Editing a minibinder against a SnoaL-like domain-containing protein

The target was a SnoaL-like domain-containing protein from Pseudomonadota.

Target sequence: MTDPQIWRLVEQQAIERMMFEYSYYLDMNDPQNMAALFVDDCEVSYAPNFGAVGIEAYRQTLDGIGTFFKGTSHHNSNIVVDFVSETEADVRSIVLAVHRYTKERPDGILYGQYFDRVVKVEGKWKFKRRELRTTMTTDYHVKASNPIGRLE

Starting binder sequence: SRRFGLTEDERDDLLFIIISAEPAITSELYRIKKSGKPASPKEVKRLKSILAKLKELKEELYQ

The predicted pose of the binder on its target:
């Protein structure tokens, strides 16, 4: 890779892959692989009073996913990558998260934005910082439908 | 056991409080370590003791 424009395209795809892996691991409730996407001195913020500084604290936040959700579906889109250097980038994106709760309540939908700093370490992009800002949340109810299935 | 008489909702509320508090305390310990400032040994010991107790309570509530 010698062309700067080609380099940028390749690195943006690598960053996007990491962001999609985050959504995949989160929905699979896979805290070990989620933590592997973050550097040791990471910072995360899910809400004004809920977050983590450092990888150990980040791992602890992941306990809540399996405790309070019986299922999730995270959809990350509108990804904008602004390179700060060859090894650092600011990333903005949109997230839509479907939440199915362990409690008996309607499914939830979170609409939000991620504000990320990512760094390249030993050839791999990782999150240095991830801030979730929530636009809104709504209750979601499955509408009645004709189910698709096989005869018999 | 019915030591506290917790409802299912109360147990879930306590779990949420613990799961929220653990990373906050661990984050504070991390900031102290990385700040380069002398830390009060008594304060660090207290925070670590609270974390250990929260872990024990969390494990009990998951049963």

Every structure and outcome here came from computation, and none was measured in an assay.

1. I19Y/R31K was made in the starting design, which served as the first reference. In the binder's first helix, I19 had rested against target D63, G64, T67 and F68, and R31 against target V53. Relative to the reference, the pair made the predicted interaction stronger, and this variant became the reference. Y19 kept all of those neighbours except T67, K31 still met V53, and binder K58 lost its salt bridge to target D63. An aromatic ring may have suited the surface beside G64, which has no side chain, but neither edit was tested alone.

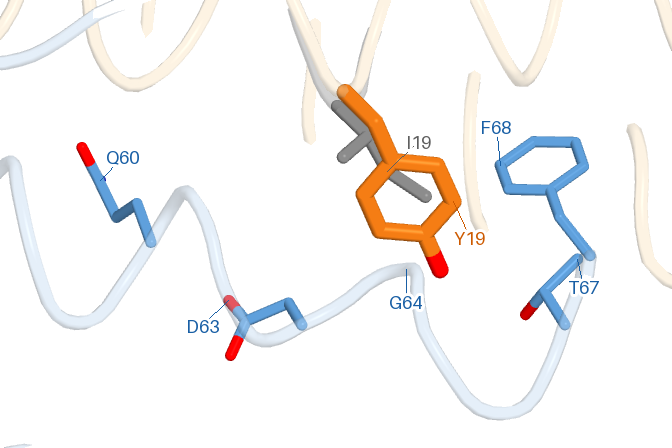
Binder edit I19Y beside target D63, G64, T67 and F68, with the old side chain gray, the new one orange and target residues blue. Dashes in these pictures mark polar contacts in a single prediction; a bond that most other predictions lack is treated as absent in the text.

2. P23Q/Y30N changed two residues of the same helix. P23 had nestled against target A57, Q60 and T61, and Y30 had covered target D41, V53 and G54. As I read the prediction, this was a large loss for binding. The variant could not be placed reliably on the target, so no new contacts could be read. Removing two rings that supplied packing was a plausible cause.

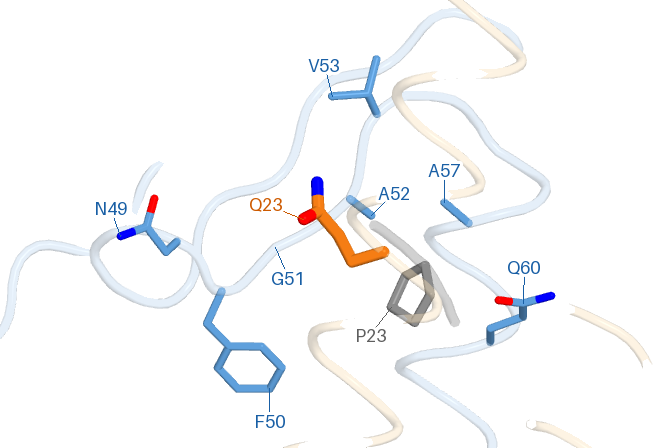
Binder edit P23Q with target F50, A52, A57 and Q60.

3. L15F/Y30T enlarged a leucine that touched target F68 and shortened the tyrosine over target D41, V53 and G54. The variant was classed as strongly reducing predicted affinity. F15 reached target T67 as well as F68, and binder Y19 gained contacts with target F50 and T61. However, T30 only grazed V53 and G54, and Y62, in the binder's second helix, lost its hydrogen bond to T67. These losses apparently outweighed the gains.

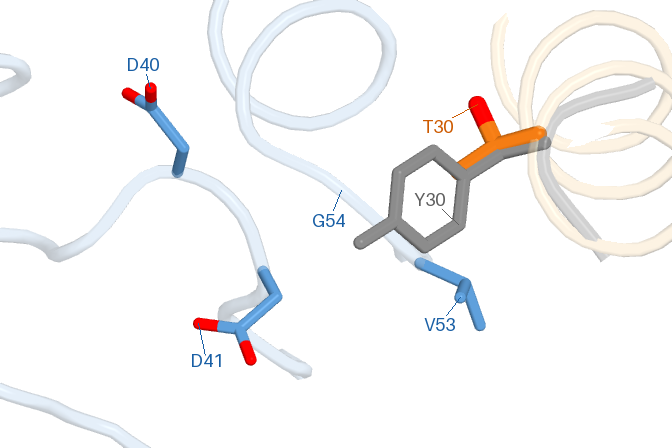
Binder edit Y30T with target D40, D41, V53 and G54.

4. S20W/S27K replaced two serines. S20 had only brushed target F50, while S27 had sat against target V53 and hydrogen-bonded to its backbone. With both edits present, the binder's hold was predicted to loosen greatly. No dependable bound arrangement emerged. A serine bonded to backbone sits close to the surface, so lysine may have lacked room, although the bulky tryptophan could also have been responsible.

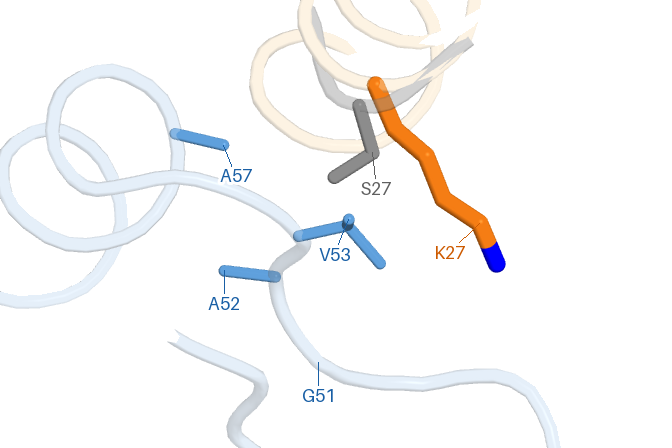
Binder edit S27K with target G51, A52, V53 and A57.

5. P23Y/S27V altered the proline facing target A57, Q60 and T61 and the serine bonded to target V53. The computed call was that binding went sharply down. How the variant sat on the target was left uncertain. Tyrosine is much larger than proline, and valine has no hydroxyl to offer the backbone, so either edit could have spoiled a close fit.

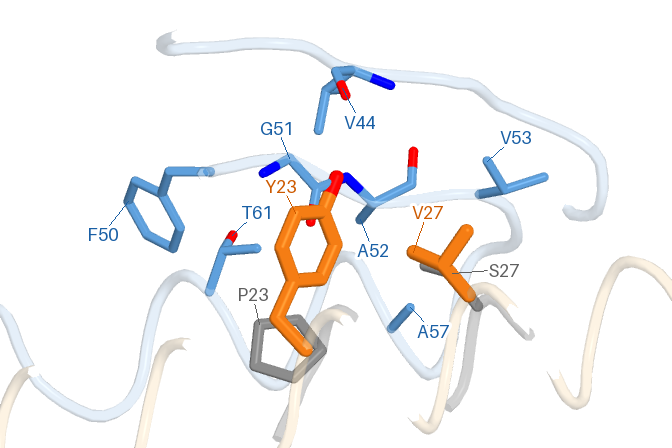
Binder edits P23Y/S27V laid onto the earlier design's pose, with target F50, V53, A57 and T61.

6. D12H changed an aspartate, early in the first helix, that had leaned on target K103. Compared with the reference, the edit strengthened the modelled interaction, and it was carried forward. H12 retained K103, added packing against target F68 and formed a hydrogen bond to target T102. Histidine probably suited these loop residues because its ring offers both a flat face for packing and nitrogens for hydrogen bonding.

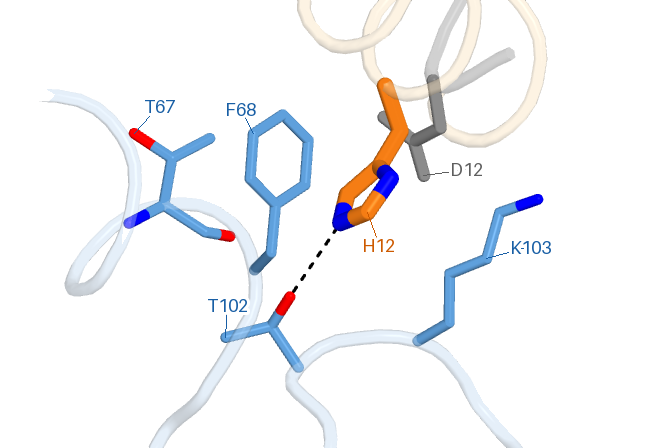
Binder edit D12H with target T67, F68, T102 and K103.

7. L15G removed a side chain that had lain against target F68. I read the result as a loss for predicted binding. G15 hardly reached F68, and the hydrogen bond from binder Y62 to target T67 disappeared. New packing by binder D9 and S20 did not compensate. Less nonpolar surface was one likely cost, and glycine's tendency to destabilize helices was another.

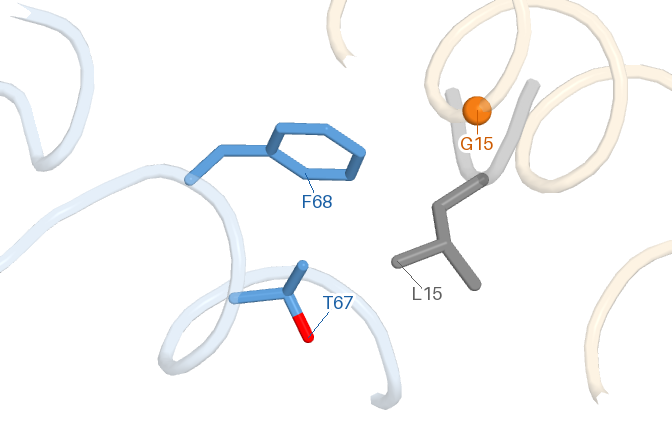
Binder edit L15G with target T67 and F68.

8. D9S/Y30G changed an aspartate in marginal contact with target K103 and the tyrosine spanning target D41, V53 and G54. The prediction classed this variant as strongly affinity-reducing. S9 remained marginal, while G30 made no lasting contact with the target. The missing ring was the likelier cause, in keeping with variant 3, though the paired edits prevented a firm assignment.

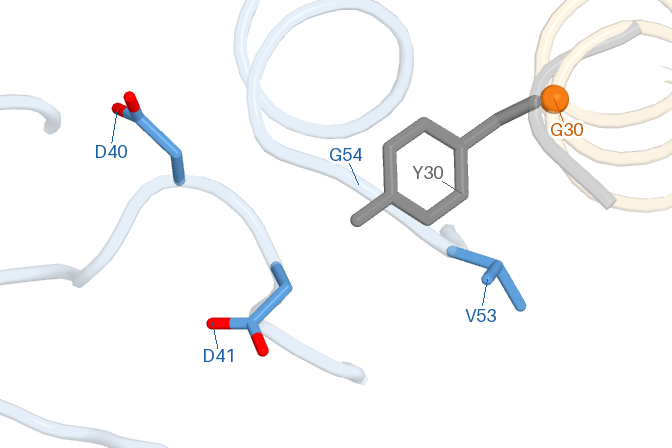
Binder edit Y30G with target D40, D41, V53 and G54.

9. F16W/Y30N enlarged the ring that met target F68 and again replaced the tyrosine on target D41, V53 and G54. With this pair in place, the binder's grip was expected to loosen. W16 still met F68, N30 hydrogen-bonded to the backbone of V53, and binder K34 gained a salt bridge to target E43. The new polar contacts seemed not to replace the tyrosine's broad packing, although W16 may have carried its own cost.

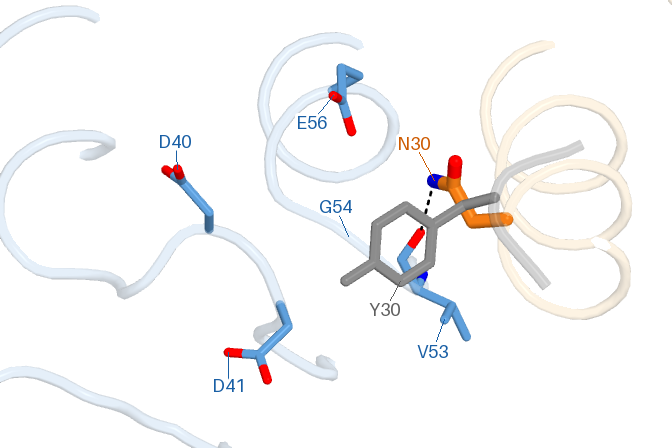
Binder edit Y30N with target D41, V53, G54 and E56.

10. P23D changed only the proline seated against target A57, Q60 and T61. Here the call was that predicted binding fell steeply. The variant had no trustworthy placement, so contacts could not explain the result, but the single edit showed that position 23 mattered by itself. Burying a charged carboxylate where a compact nonpolar ring had been was probably costly.

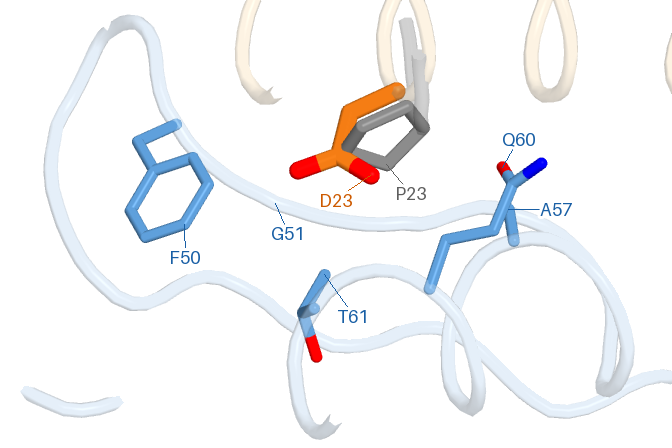
Binder edit P23D laid onto the earlier design's pose, with target F50, A57, Q60 and T61.

11. E22L/P23T replaced a glutamate that skimmed target Q60 and the neighbouring proline on target A57, Q60 and T61. Against the reference, the pair weakened the computed interaction. L22 settled against Q60, while T23 touched target A52, A57 and T61. The loss was milder than with P23D, perhaps because small, uncharged threonine came closer to the proline's fit, or because L22 offset some damage.

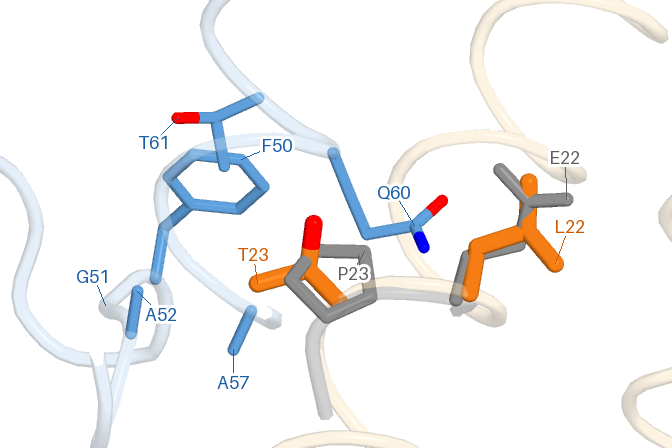
Binder edits E22L/P23T with target A52, A57, Q60 and T61.

12. Y19W/S20L enlarged the tyrosine lying on target D63, G64 and F68 and the serine just within reach of target F50. As I see it, this was a gain for predicted binding, and the variant became the reference. W19 spread across target F50, T61, G64, I65 and F68 and hydrogen-bonded to the backbone of T61, while L20 pressed on F50. Together they probably buried this largely nonpolar patch more fully, even though binder E22 now lay near the like charge of target D63.

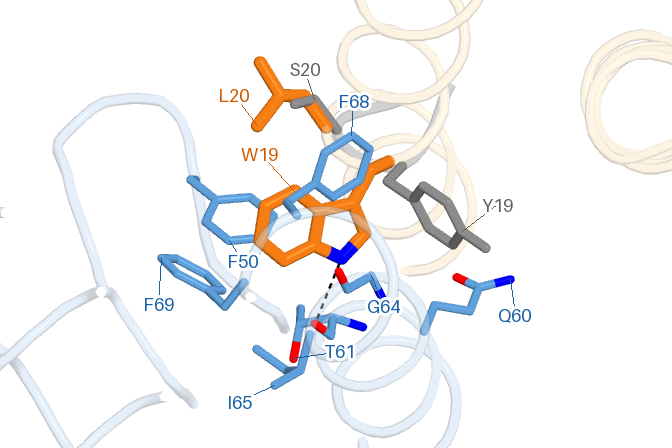
Binder edits Y19W/S20L with target F50, T61, G64, I65 and F68.

13. P23Q was tried alone in the new reference, where the proline still met target A57, Q60 and T61. The variant fell in the class of large reductions in predicted affinity. Q23 touched target F50 and hydrogen-bonded to T61 but gave up the proline's packing. Binder W19 also gained a hydrogen bond to the backbone of target Q60. A close fit appeared to matter more here than added hydrogen bonds.

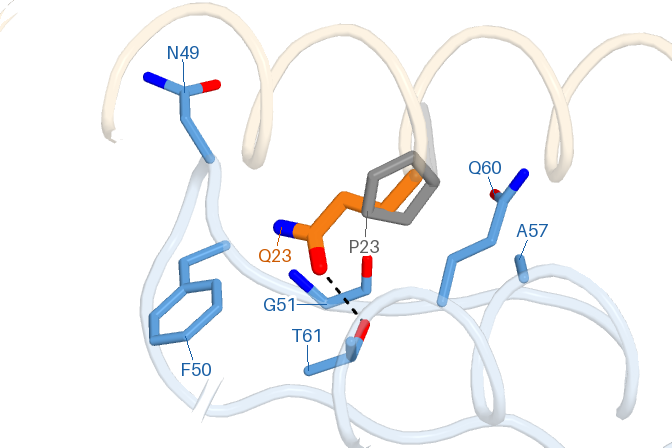
Binder edit P23Q with target F50, A57, Q60 and T61.

14. F16E/T26I changed the phenylalanine on target F68 and a threonine that touched target E56, A57 and Q60, with a hydrogen bond to Q60. Given both edits, the modelled hold on the target loosened. Both new side chains kept their packing partners, but I26 could not make the hydrogen bond, and binder E22 bonded to Q60 instead. Binder H12 lost contact with F68, as did binder P23 with A57. The missing hydroxyl, or a charge beside an aromatic ring, could have explained the decline.

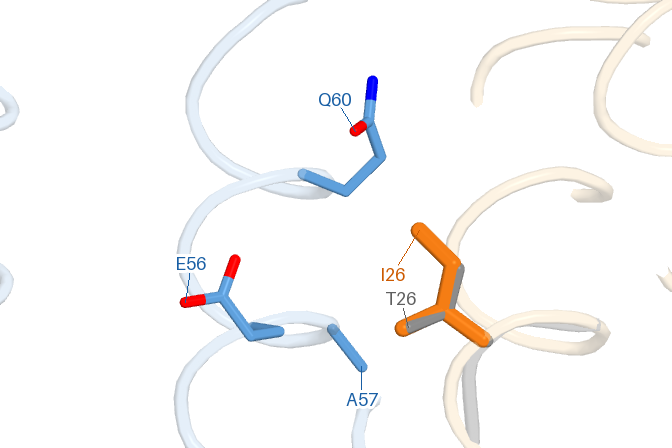
Binder edit T26I with target E56, A57 and Q60.

15. H12W replaced the histidine that lay against target F68 and K103 and hydrogen-bonded to target T102. The call was that predicted binding stayed about flat, and the reference kept H12. W12 touched target T67, F68, T102 and K103 without the hydrogen bond, and the salt bridge to K103 passed from binder D13 to binder D9. Wider packing seemed roughly to balance the lost bond.

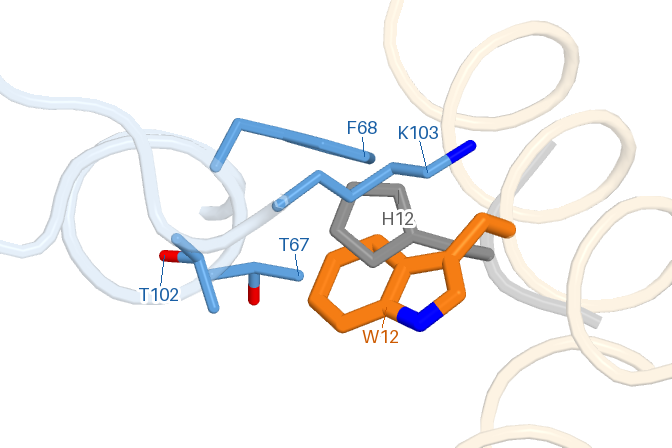
Binder edit H12W with target T67, F68, T102 and K103.

16. F16Y/P23N added a hydroxyl to the ring on target F68 and replaced the proline on target A57, Q60 and T61. Relative to the reference, the predicted interaction became much weaker. Y16 preserved the F68 contact, whereas N23 held on to T61 alone. The earlier single edits at position 23 made the asparagine the more probable cause.

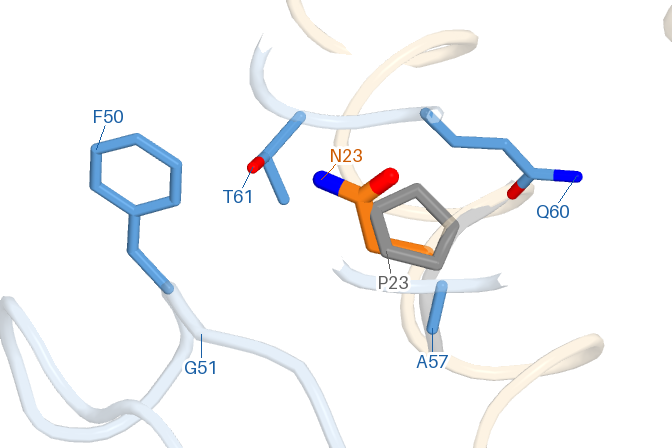
Binder edit P23N with target F50, A57, Q60 and T61.

17. D13W/W19T replaced the aspartate salt-bridged to target K103 and the tryptophan covering target F50, T61, G64, I65 and F68. I take the prediction as a major loss for binding. W13 found no stable partner, and T19 retained only F68. Because binder D9 took over the salt bridge, the loss of W19's packing and its hydrogen bond to the target backbone probably mattered more.

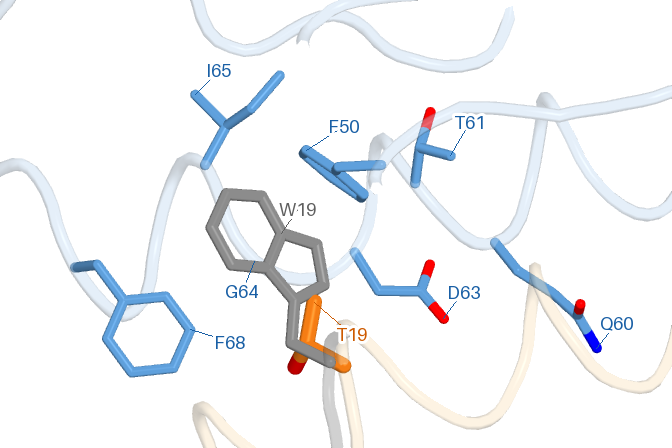
Binder edit W19T with target F50, T61, G64, I65 and F68.

18. T26V/K31R changed the threonine on target E56, A57 and Q60 and returned the lysine on target V53 to arginine. With these edits present, the binder's hold was predicted to slacken. R31 still touched V53, but V26 lost both packing and hydrogen bonding with Q60, and binder P23 lost contact with A57. Valine is nearly the shape of threonine, so this pointed to the hydroxyl, as variant 14 had, though K31R may have contributed.

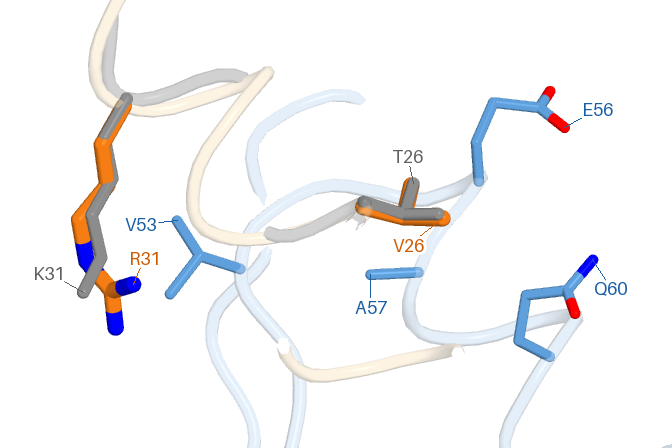
Binder edits T26V/K31R with target V53, E56, A57 and Q60.

The best design overall was variant 12, which differed from the start by D12H/I19W/S20L/R31K. It was predicted to bind far better than the starting design, and its interface was modelled with confidence.

Final binder sequence: SRRFGLTEDERHDLLFIIWLAEPAITSELYKIKKSGKPASPKEVKRLKSILAKLKELKEELYQ

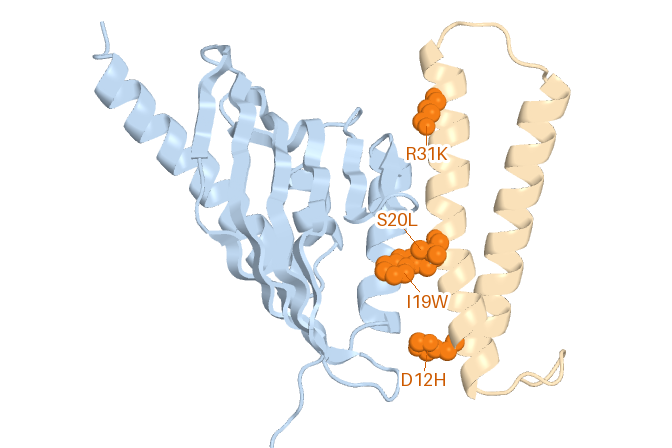
The whole final complex, with the target pale blue, the binder pale orange and side chains that differ from the start as orange spheres.

The predictions favored an interface carried by the binder's first helix, with large nonpolar side chains over the target patch running from F50 to F68. Binder W19 and L20, which arrived together, covered much of it, with F16 alongside. At binder position 12, histidine or tryptophan served about equally to reach target F68 and K103, and a nearby aspartate supplied a salt bridge to that lysine. From the second helix, Y62 added a hydrogen bond to target T67.

Farther along the first helix, the predictions favored small residues: proline at 23 for a close fit, threonine at 26 for a hydrogen bond to target Q60, and serine at 27 for one to the backbone of target V53. Beyond them, a broad tyrosine at 30 covered target D41, V53 and G54, with K31 also on V53. The evidence was firmest for P23, since positions 26, 27, 30 and 31 were edited only in pairs.

The changes to avoid, according to the predictions, were replacing P23, shrinking the binder's side chains at 15, 19 or 30, and removing the hydroxyls at 26 or 27. New contacts elsewhere did not rescue any variant that made these changes.